Designing a minibinder against a DUF1496 domain-containing protein from Pseudomonadota

Target sequence: MIRGLLLVAAMGGATASDDAKDLAKALAGRTPGKPETCVSPSRVGAPQVIGDHTLLYRDGGRIWRNDLPDGCPGLDDDAIVVTEVYGGQLCRNDQFYTLERTGSTIPGPRCRLGSFVPWDKPR

Starting binder sequence: VEVLEDDELGERVRVVMEGKTVFVFVDEDISDEEKMEILRRVLRRLKEEGIDLSNLQIIFFKQKNQ

Here is the predicted structure of the unmutated complex.
């Protein structure tokens, strides 16, 4: 009598464990500083998406880590991030939504930015 | 540091691309329908230029004097 436990293979895509590894890799050698409310969108590049809870914005030698307080369903590592800005800066609680990289303009749900935590290498 | 020409929307919209960020300067009174049309045109133009849309950031800046 064979009692095989059939393991359903995990589907492709990012898992929570892979997200933690990606985050640790991106922030390796850095330490967090004081959270800020806003950053300049002209100084930072497009965010790197880590899972559906974290955006990383690069600013020269600094990485701004922004953890999304409510998460962002549908956020993935190649999504187009559309942010509406009212005061000339990307700020905590600014809303964004995503579009698929195919260029479809069917927006995902709205999500909001958290605070921006600077992660710098020791000097 | 690219400016996308937008002759169909006149001077109500200015689009500048730098790296993977597209800055879209619009009137604060712009409708949701007009924003979606701008998105369609921007994304279409970038695809026509062969630009990879993965991880693109689009930022709508609302301005008073457009």
């Amino acid at each position: 009598m064979i009692r095989g436990l059939l393991l359903v293979a995990a589907m492709g895509g990012a898992t929570a464990s892979d997200d933690a590894k990606d985050l640790a890799k991106a922030l390796a050698g850095r330490t967090p500083g004081k959270p800020e409310t806003c950053v300049s969108p002209s100084r930072v590049g497009a965010p790197q998406v880590i899972g559906d809870h974290t955006l990383l914005y690069r600013d020269g030698g600094r990485i701004w880590r922004n953890d999304l307080p409510d998460g962002c369903p549908g956020l993935d590592d190649d999504a187009i991030v559309v942010t509406e800005v009212y005061g000339g800066q990307l700020c905590r609680n600014d809303q964004f939504y995503t579009l698929e990289r195919t260029g479809s303009t069917i927006p995902g749900p709205r999500c909001r930015l958290g605070s921006f935590v600077p992660w710098d290498k020791p000097r | 540091v690219e400016v996308l020409e937008d002759d169909e929307l006149g001077e109500r919209v200015r689009v500048v691309m730098e790296g993977k960020t597209v800055f879209v300067f619009v009137d604060e009174d712009i409708s949701d329908e007009e924003k979606m049309e701008i998105l369609r045109r921007v994304l279409r133009r970038l695809k026509e230029e062969g630009i990879d849309l993965s991880n693109l950031q689009i930022i709508f800046f609302k301005q008073k004097n457009q």

All structures and binding effects described here were computed, and none was measured.

The first mutant changed binder Ser54 to Asn, Gln57 to Met, Ile59 to Leu and Lys62 to Tyr. With these mutations included, the binder was predicted to track the parent sequence closely, so the parent was kept. Met57 still lay against target Ala46, Leu59 kept the hydrophobic contact with target Val85, and Tyr62 hydrogen-bonded to target Glu84.

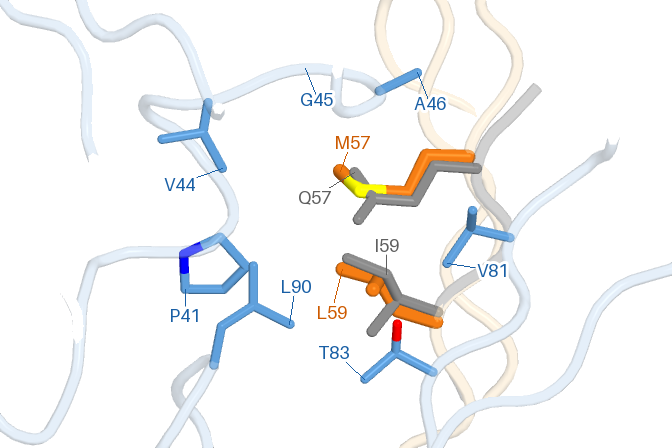
Binder Gln57 to Met and Ile59 to Leu near target Ala46 and Thr83, with old side chains gray, new ones orange and target residues blue. Only one of the repeated predictions is pictured each time, with dashes for its possible hydrogen bonds; only those that persist from model to model count as bonds in the text.

With Lys20 to Pro, Leu43 to Asn, Phe60 to Glu and Phe61 to Arg, the binder was expected to bind far less avidly. No reliable complex emerged. In the parent, Phe60 had covered target Val82 and Glu84, and Phe61 target Pro41 and Val85. Charges probably suited this largely nonpolar surface poorly, though no mutation was isolated.

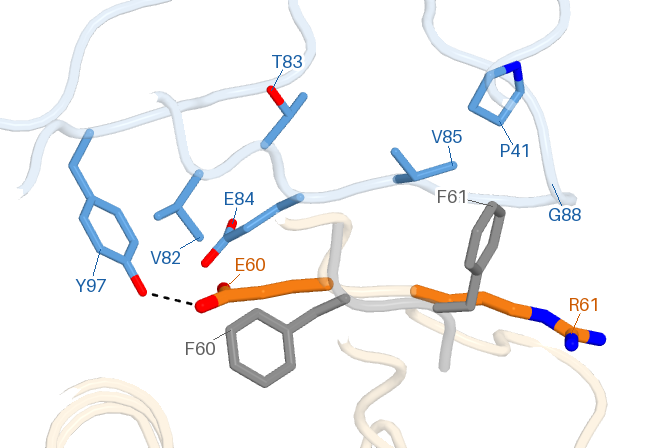
Phe60 to Glu and Phe61 to Arg, with target Pro41, Val82, Glu84 and Val85.

The form carrying Arg12 to Lys and Ser54 to Gly performed on a par with the parent sequence in the predictions. Binder position 12 stayed off the interface, and Gly54 only grazed target Asp78, where serine had rested, suggesting that this loop contact mattered little.

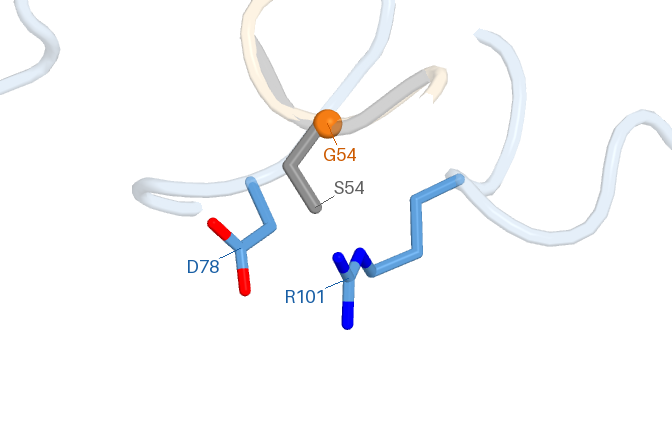
Ser54 to Gly, with target Asp78 and Arg101.

With Phe23 to Ile, Met36 to Lys, Leu53 to Lys and Gln57 to Phe included, the binder was predicted to fall far below the parent sequence. Ile23 lost target Pro41 and Ser42, Lys36 lost target Thr105, and Lys53 only brushed target Ile80, where leucine had nestled. Phe57 added target Val81, but the lost packing apparently outweighed it.

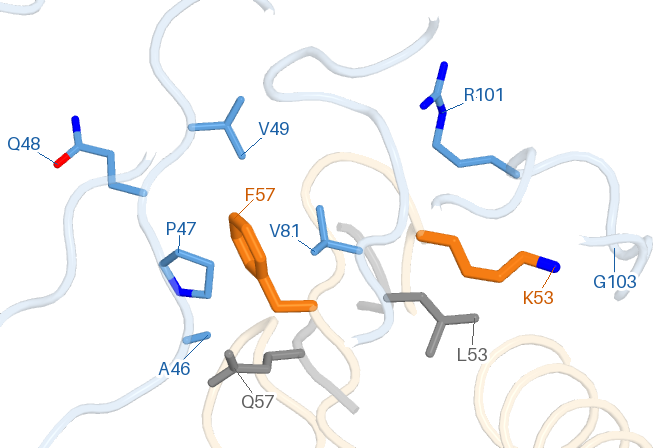
Gln57 to Phe and Leu53 to Lys, with target Ala46, Pro47, Val81 and Arg101.

With Phe60 to Leu, the binder was expected to bind more avidly, and this mutant became the parent sequence. Leu60, in the binder's fourth strand, kept the backbone hydrogen bonds to target Thr83 and Val85 and the contact with target Glu84. Elsewhere, binder Leu53 reached target Arg101 and binder Ile59 target Leu90, while binder Asn55 lost its hydrogen bonds. These exchanges did not clearly explain the gain.

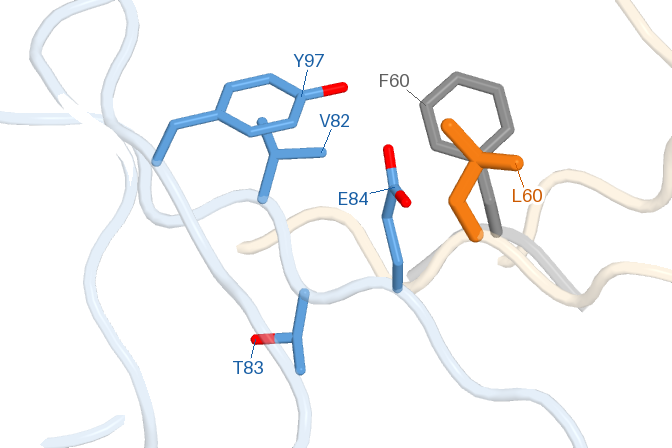
Phe60 to Leu, with target Val82, Thr83, Glu84 and Tyr97.

The form with Leu53 to Glu and Leu60 to His performed far worse than the parent sequence in the predictions. The binder shifted on the target. Glu53 gave up target Ile80, and His60 lost the backbone pairing with target Thr83. Polar replacements for these leucines probably loosened the hydrophobic contacts holding the strand in place.

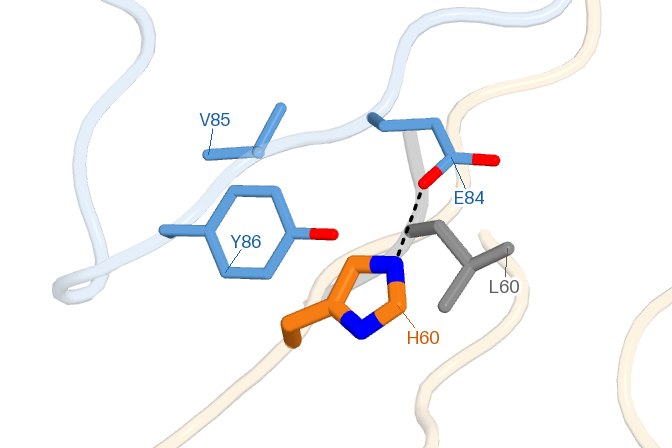
Leu60 to His, with target Glu84, Val85 and Tyr86 and the old binder laid onto the new pose.

With Lys20 to Leu, Met36 to Ala, Leu53 to Glu and Lys62 to Arg included, the binder was predicted to underperform the parent sequence. Leu20 stayed peripheral, and Arg62 preserved the salt bridge to target Glu84. The likelier costs were Ala36, which lost target Pro107, and Glu53, which scarcely reached target Ile80.

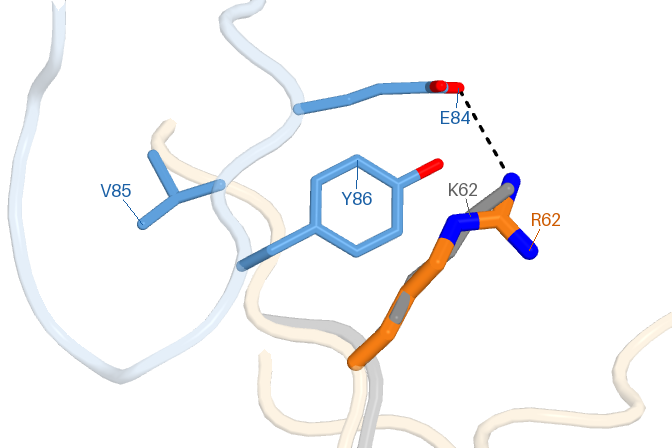
Lys62 to Arg, with target Glu84, Val85 and Tyr86.

With Leu43 to Phe and Lys47 to Arg, both in the helix, the binder was expected to bind much as before. Phe43 extended from target Ile80 to Leu99 and Gly103, while Arg47 lacked the lysine's hydrogen bond to the backbone of target Arg101.

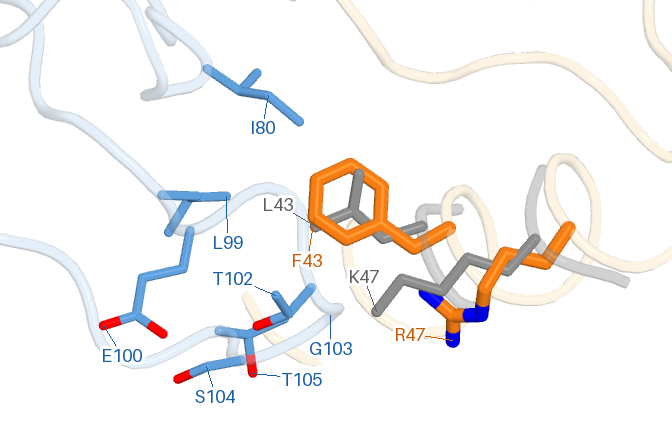
Leu43 to Phe and Lys47 to Arg, with target Ile80, Leu99, Thr102 and Gly103.

The form with Ser54 to Ala and Lys62 to Leu performed better than the parent sequence in the predictions, and both mutations were carried forward. Ala54 settled against target Arg101, which serine had only skimmed. Leu62 gave up the salt bridge but lay against target Glu84 and Tyr86, keeping its backbone bond to target Val85. Nonpolar packing may have been worth more than an exposed ion pair, though neither mutation was tested alone.

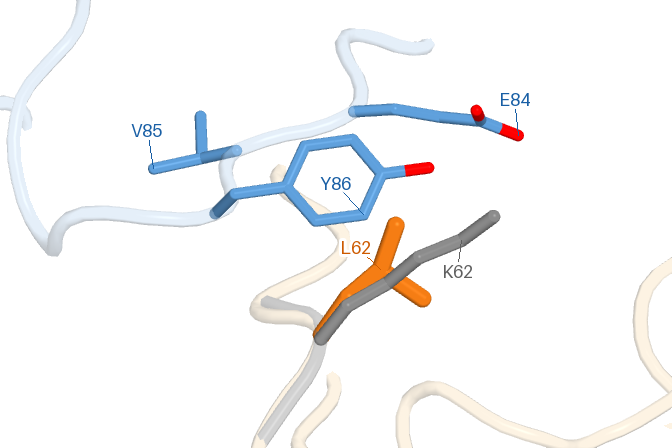
Lys62 to Leu, with target Glu84, Val85 and Tyr86.

With Leu43 to Phe, Ala54 to Ser, Leu60 to Phe and Leu62 to Pro included, the binder was predicted to underperform the parent sequence. Phe43 widened its contacts, and Ser54 and Phe60 kept those of their predecessors. Pro62 lost target Glu84 and the backbone bond to target Val85. Proline has no amide hydrogen to donate, making it a plausible cause.

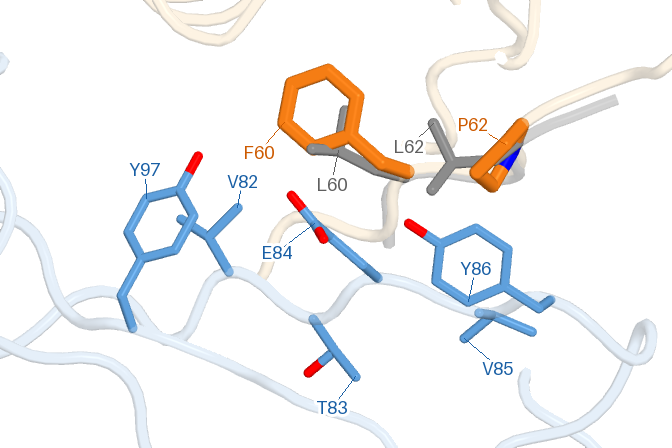
Leu60 to Phe and Leu62 to Pro, with target Val82, Glu84, Val85 and Tyr86.

With Asn55 to Gly, the binder was expected to bind just as before. The loop lost its hydrogen bond to the backbone of target Asp77 but kept the main-chain bond to target Asp78, so the asparagine side chain appeared dispensable.

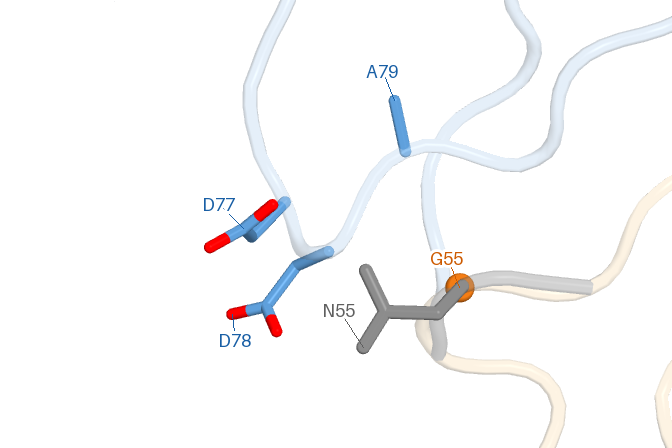
Asn55 to Gly, with target Asp77, Asp78 and Ala79.

The form with Lys35 to Ala, Met36 to Leu, Ile58 to Met and Ile59 to Tyr performed worse than the parent sequence in the predictions. Leu36 and Met58 kept the existing contacts. Ala35 lost the salt bridge to target Glu84, and the bulky Tyr59 left target Val85 and hydrogen-bonded to the backbone of target Gly45. Either loss could have contributed.

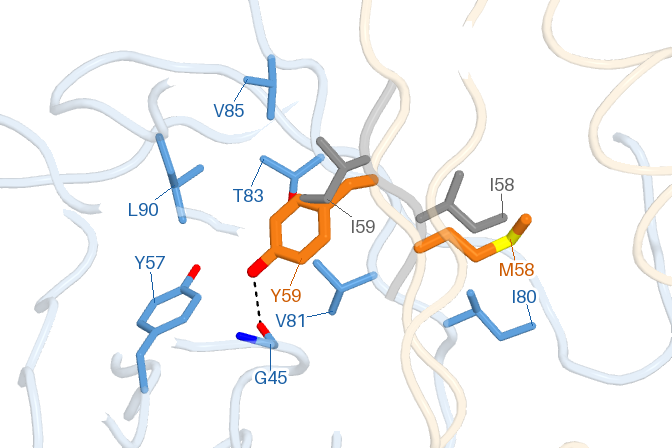
Ile59 to Tyr and Ile58 to Met, with target Gly45, Ile80, Thr83 and Val85.

With Arg14 to Asp and Asp52 to Arg included, the binder was predicted to track the parent sequence closely. Binder position 14 made no lasting contact, and Arg52 lost only a marginal one with target Arg101. Both charge reversals probably lay too far out to matter.

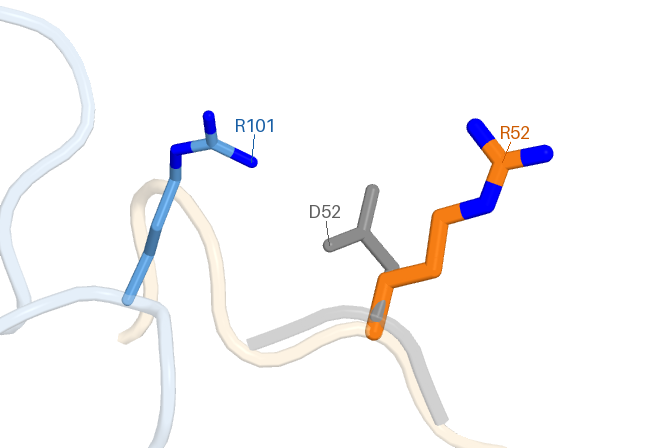
Asp52 to Arg, with target Arg101.

With Leu43 to Phe alone, the binder was expected to bind as before. The ring kept target Ile80 and Gly103 and added target Leu99 and Thr105. The site evidently had room for a larger hydrophobic residue without rewarding it.

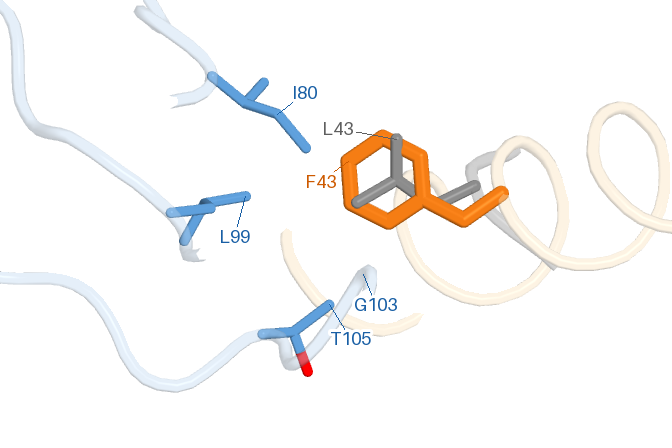
Leu43 to Phe, with target Ile80, Leu99, Gly103 and Thr105.

The form with Leu43 to Ala, Asn55 to Asp, Ile59 to Arg and Phe61 to Trp performed worse than the parent sequence in the predictions. The binder moved, and its Phe23 left target Pro41 and Ser42. Ala43 lost target Ile80, and Asp55 lost the bonds to target Asp77 and Asp78, perhaps through charge repulsion. Trp61 kept the old contacts, and new hydrogen bonds from Arg59 to the target backbone apparently did not compensate.

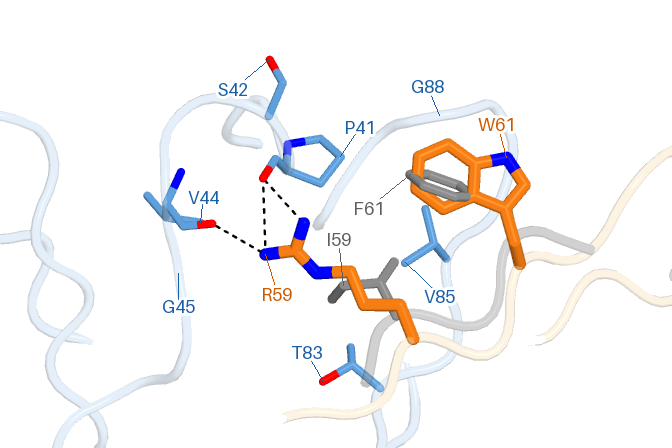
Ile59 to Arg and Phe61 to Trp, with target Pro41, Val44, Val85 and Gly88.

With Lys47 to Arg, Asn55 to Gly, Gln57 to Asn and Leu60 to Phe included, the binder was predicted to outbind the parent sequence, and all were carried forward. Arg47 kept the hydrogen bond to the backbone of target Thr102, and Gly55 the one to target Asp78. Asn57 stayed against target Ala46 and Pro47 but lost a bond to target Gly45, while Phe60 matched the leucine's contacts. The contacts did not explain the gain, and the return of phenylalanine suggested that the preference at position 60 might depend on its surroundings.

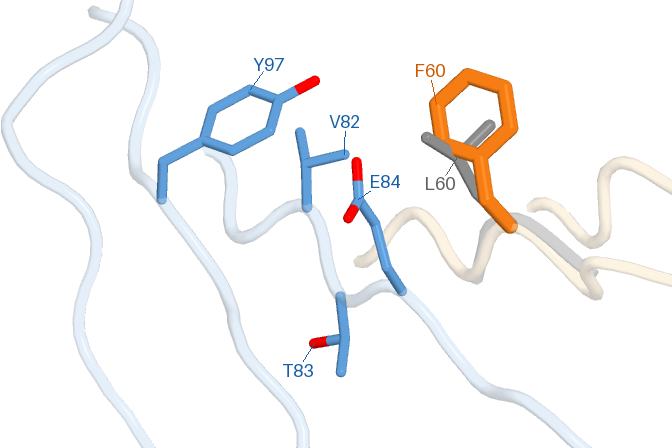
Leu60 to Phe, with target Val82, Thr83, Glu84 and Tyr97.

With Asp7 to Ser and Asp32 to Glu, the binder was expected to bind much as before. Ser7 remained away from the target. The longer Glu32 reached a salt bridge with target Arg110 but also approached target Glu84, so attraction and repulsion may have cancelled.

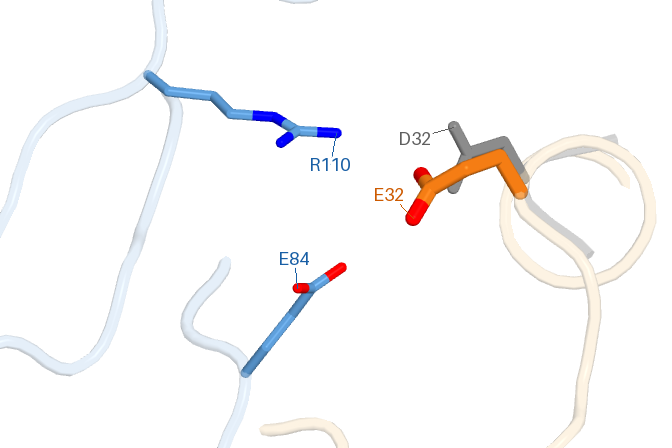
Asp32 to Glu, with target Glu84 and Arg110.

The form with Phe23 to Trp, Arg47 to Leu, Ile59 to Pro and Leu62 to Phe performed worse than the parent sequence in the predictions. Phe62 kept the leucine's contacts, but Trp23 largely withdrew from target Pro41 and Ser42, Leu47 could not hydrogen-bond to target Thr102, and Pro59 hardly met target Val85. Any of these losses could have been responsible.

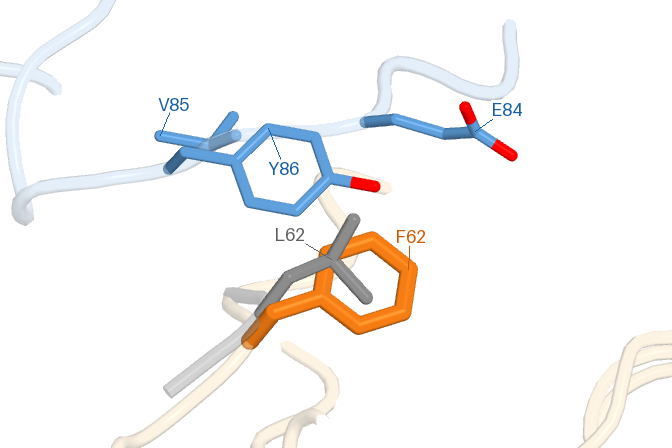
Leu62 to Phe, with target Glu84, Val85 and Tyr86.

The best design overall differed from the start by Lys47 to Arg, Ser54 to Ala, Asn55 to Gly, Gln57 to Asn and Lys62 to Leu. It was predicted to bind far better, with a confidently modelled interface.

Final binder sequence: VEVLEDDELGERVRVVMEGKTVFVFVDEDISDEEKMEILRRVLRRLREEGIDLAGLNIIFFLQKNQ

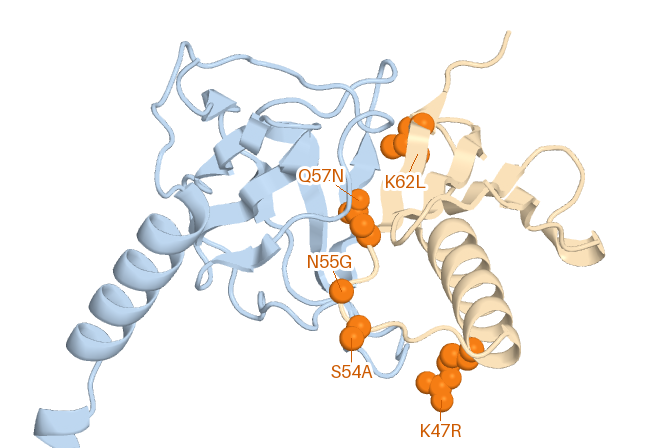
The whole final complex, with the target pale blue, the binder pale orange and side chains differing from the start as orange spheres.

The predictions favored a binder whose residues 56 to 62 paired through the backbone with target Val81, Thr83 and Val85. Hydrophobic side chains lined this stretch: Leu56 and Ile58 against target Ile80, Ile or Leu at 59 against target Val85, Leu or Phe at 60 beside target Glu84, Phe61 against target Pro41, and Leu62 against target Tyr86. Around it, the favored binder kept Phe23 against target Pro41, Leu53 against target Ile80 and small residues at 54 and 55. Its helix offered Lys35 to target Glu84, Met36 and Leu39 to target Tyr97, Leu or Phe at 43 to target Gly103, and a hydrogen-bond donor at 47 to target Thr102.

The predictions disfavored mutants with proline in the pairing strand, charged or polar residues at binder positions 53 and 59 to 61, or alanine at helix positions 35, 36 and 43, although all of these came alongside other mutations. Extra bulk at 43 and charge changes at the rim brought no predicted benefit.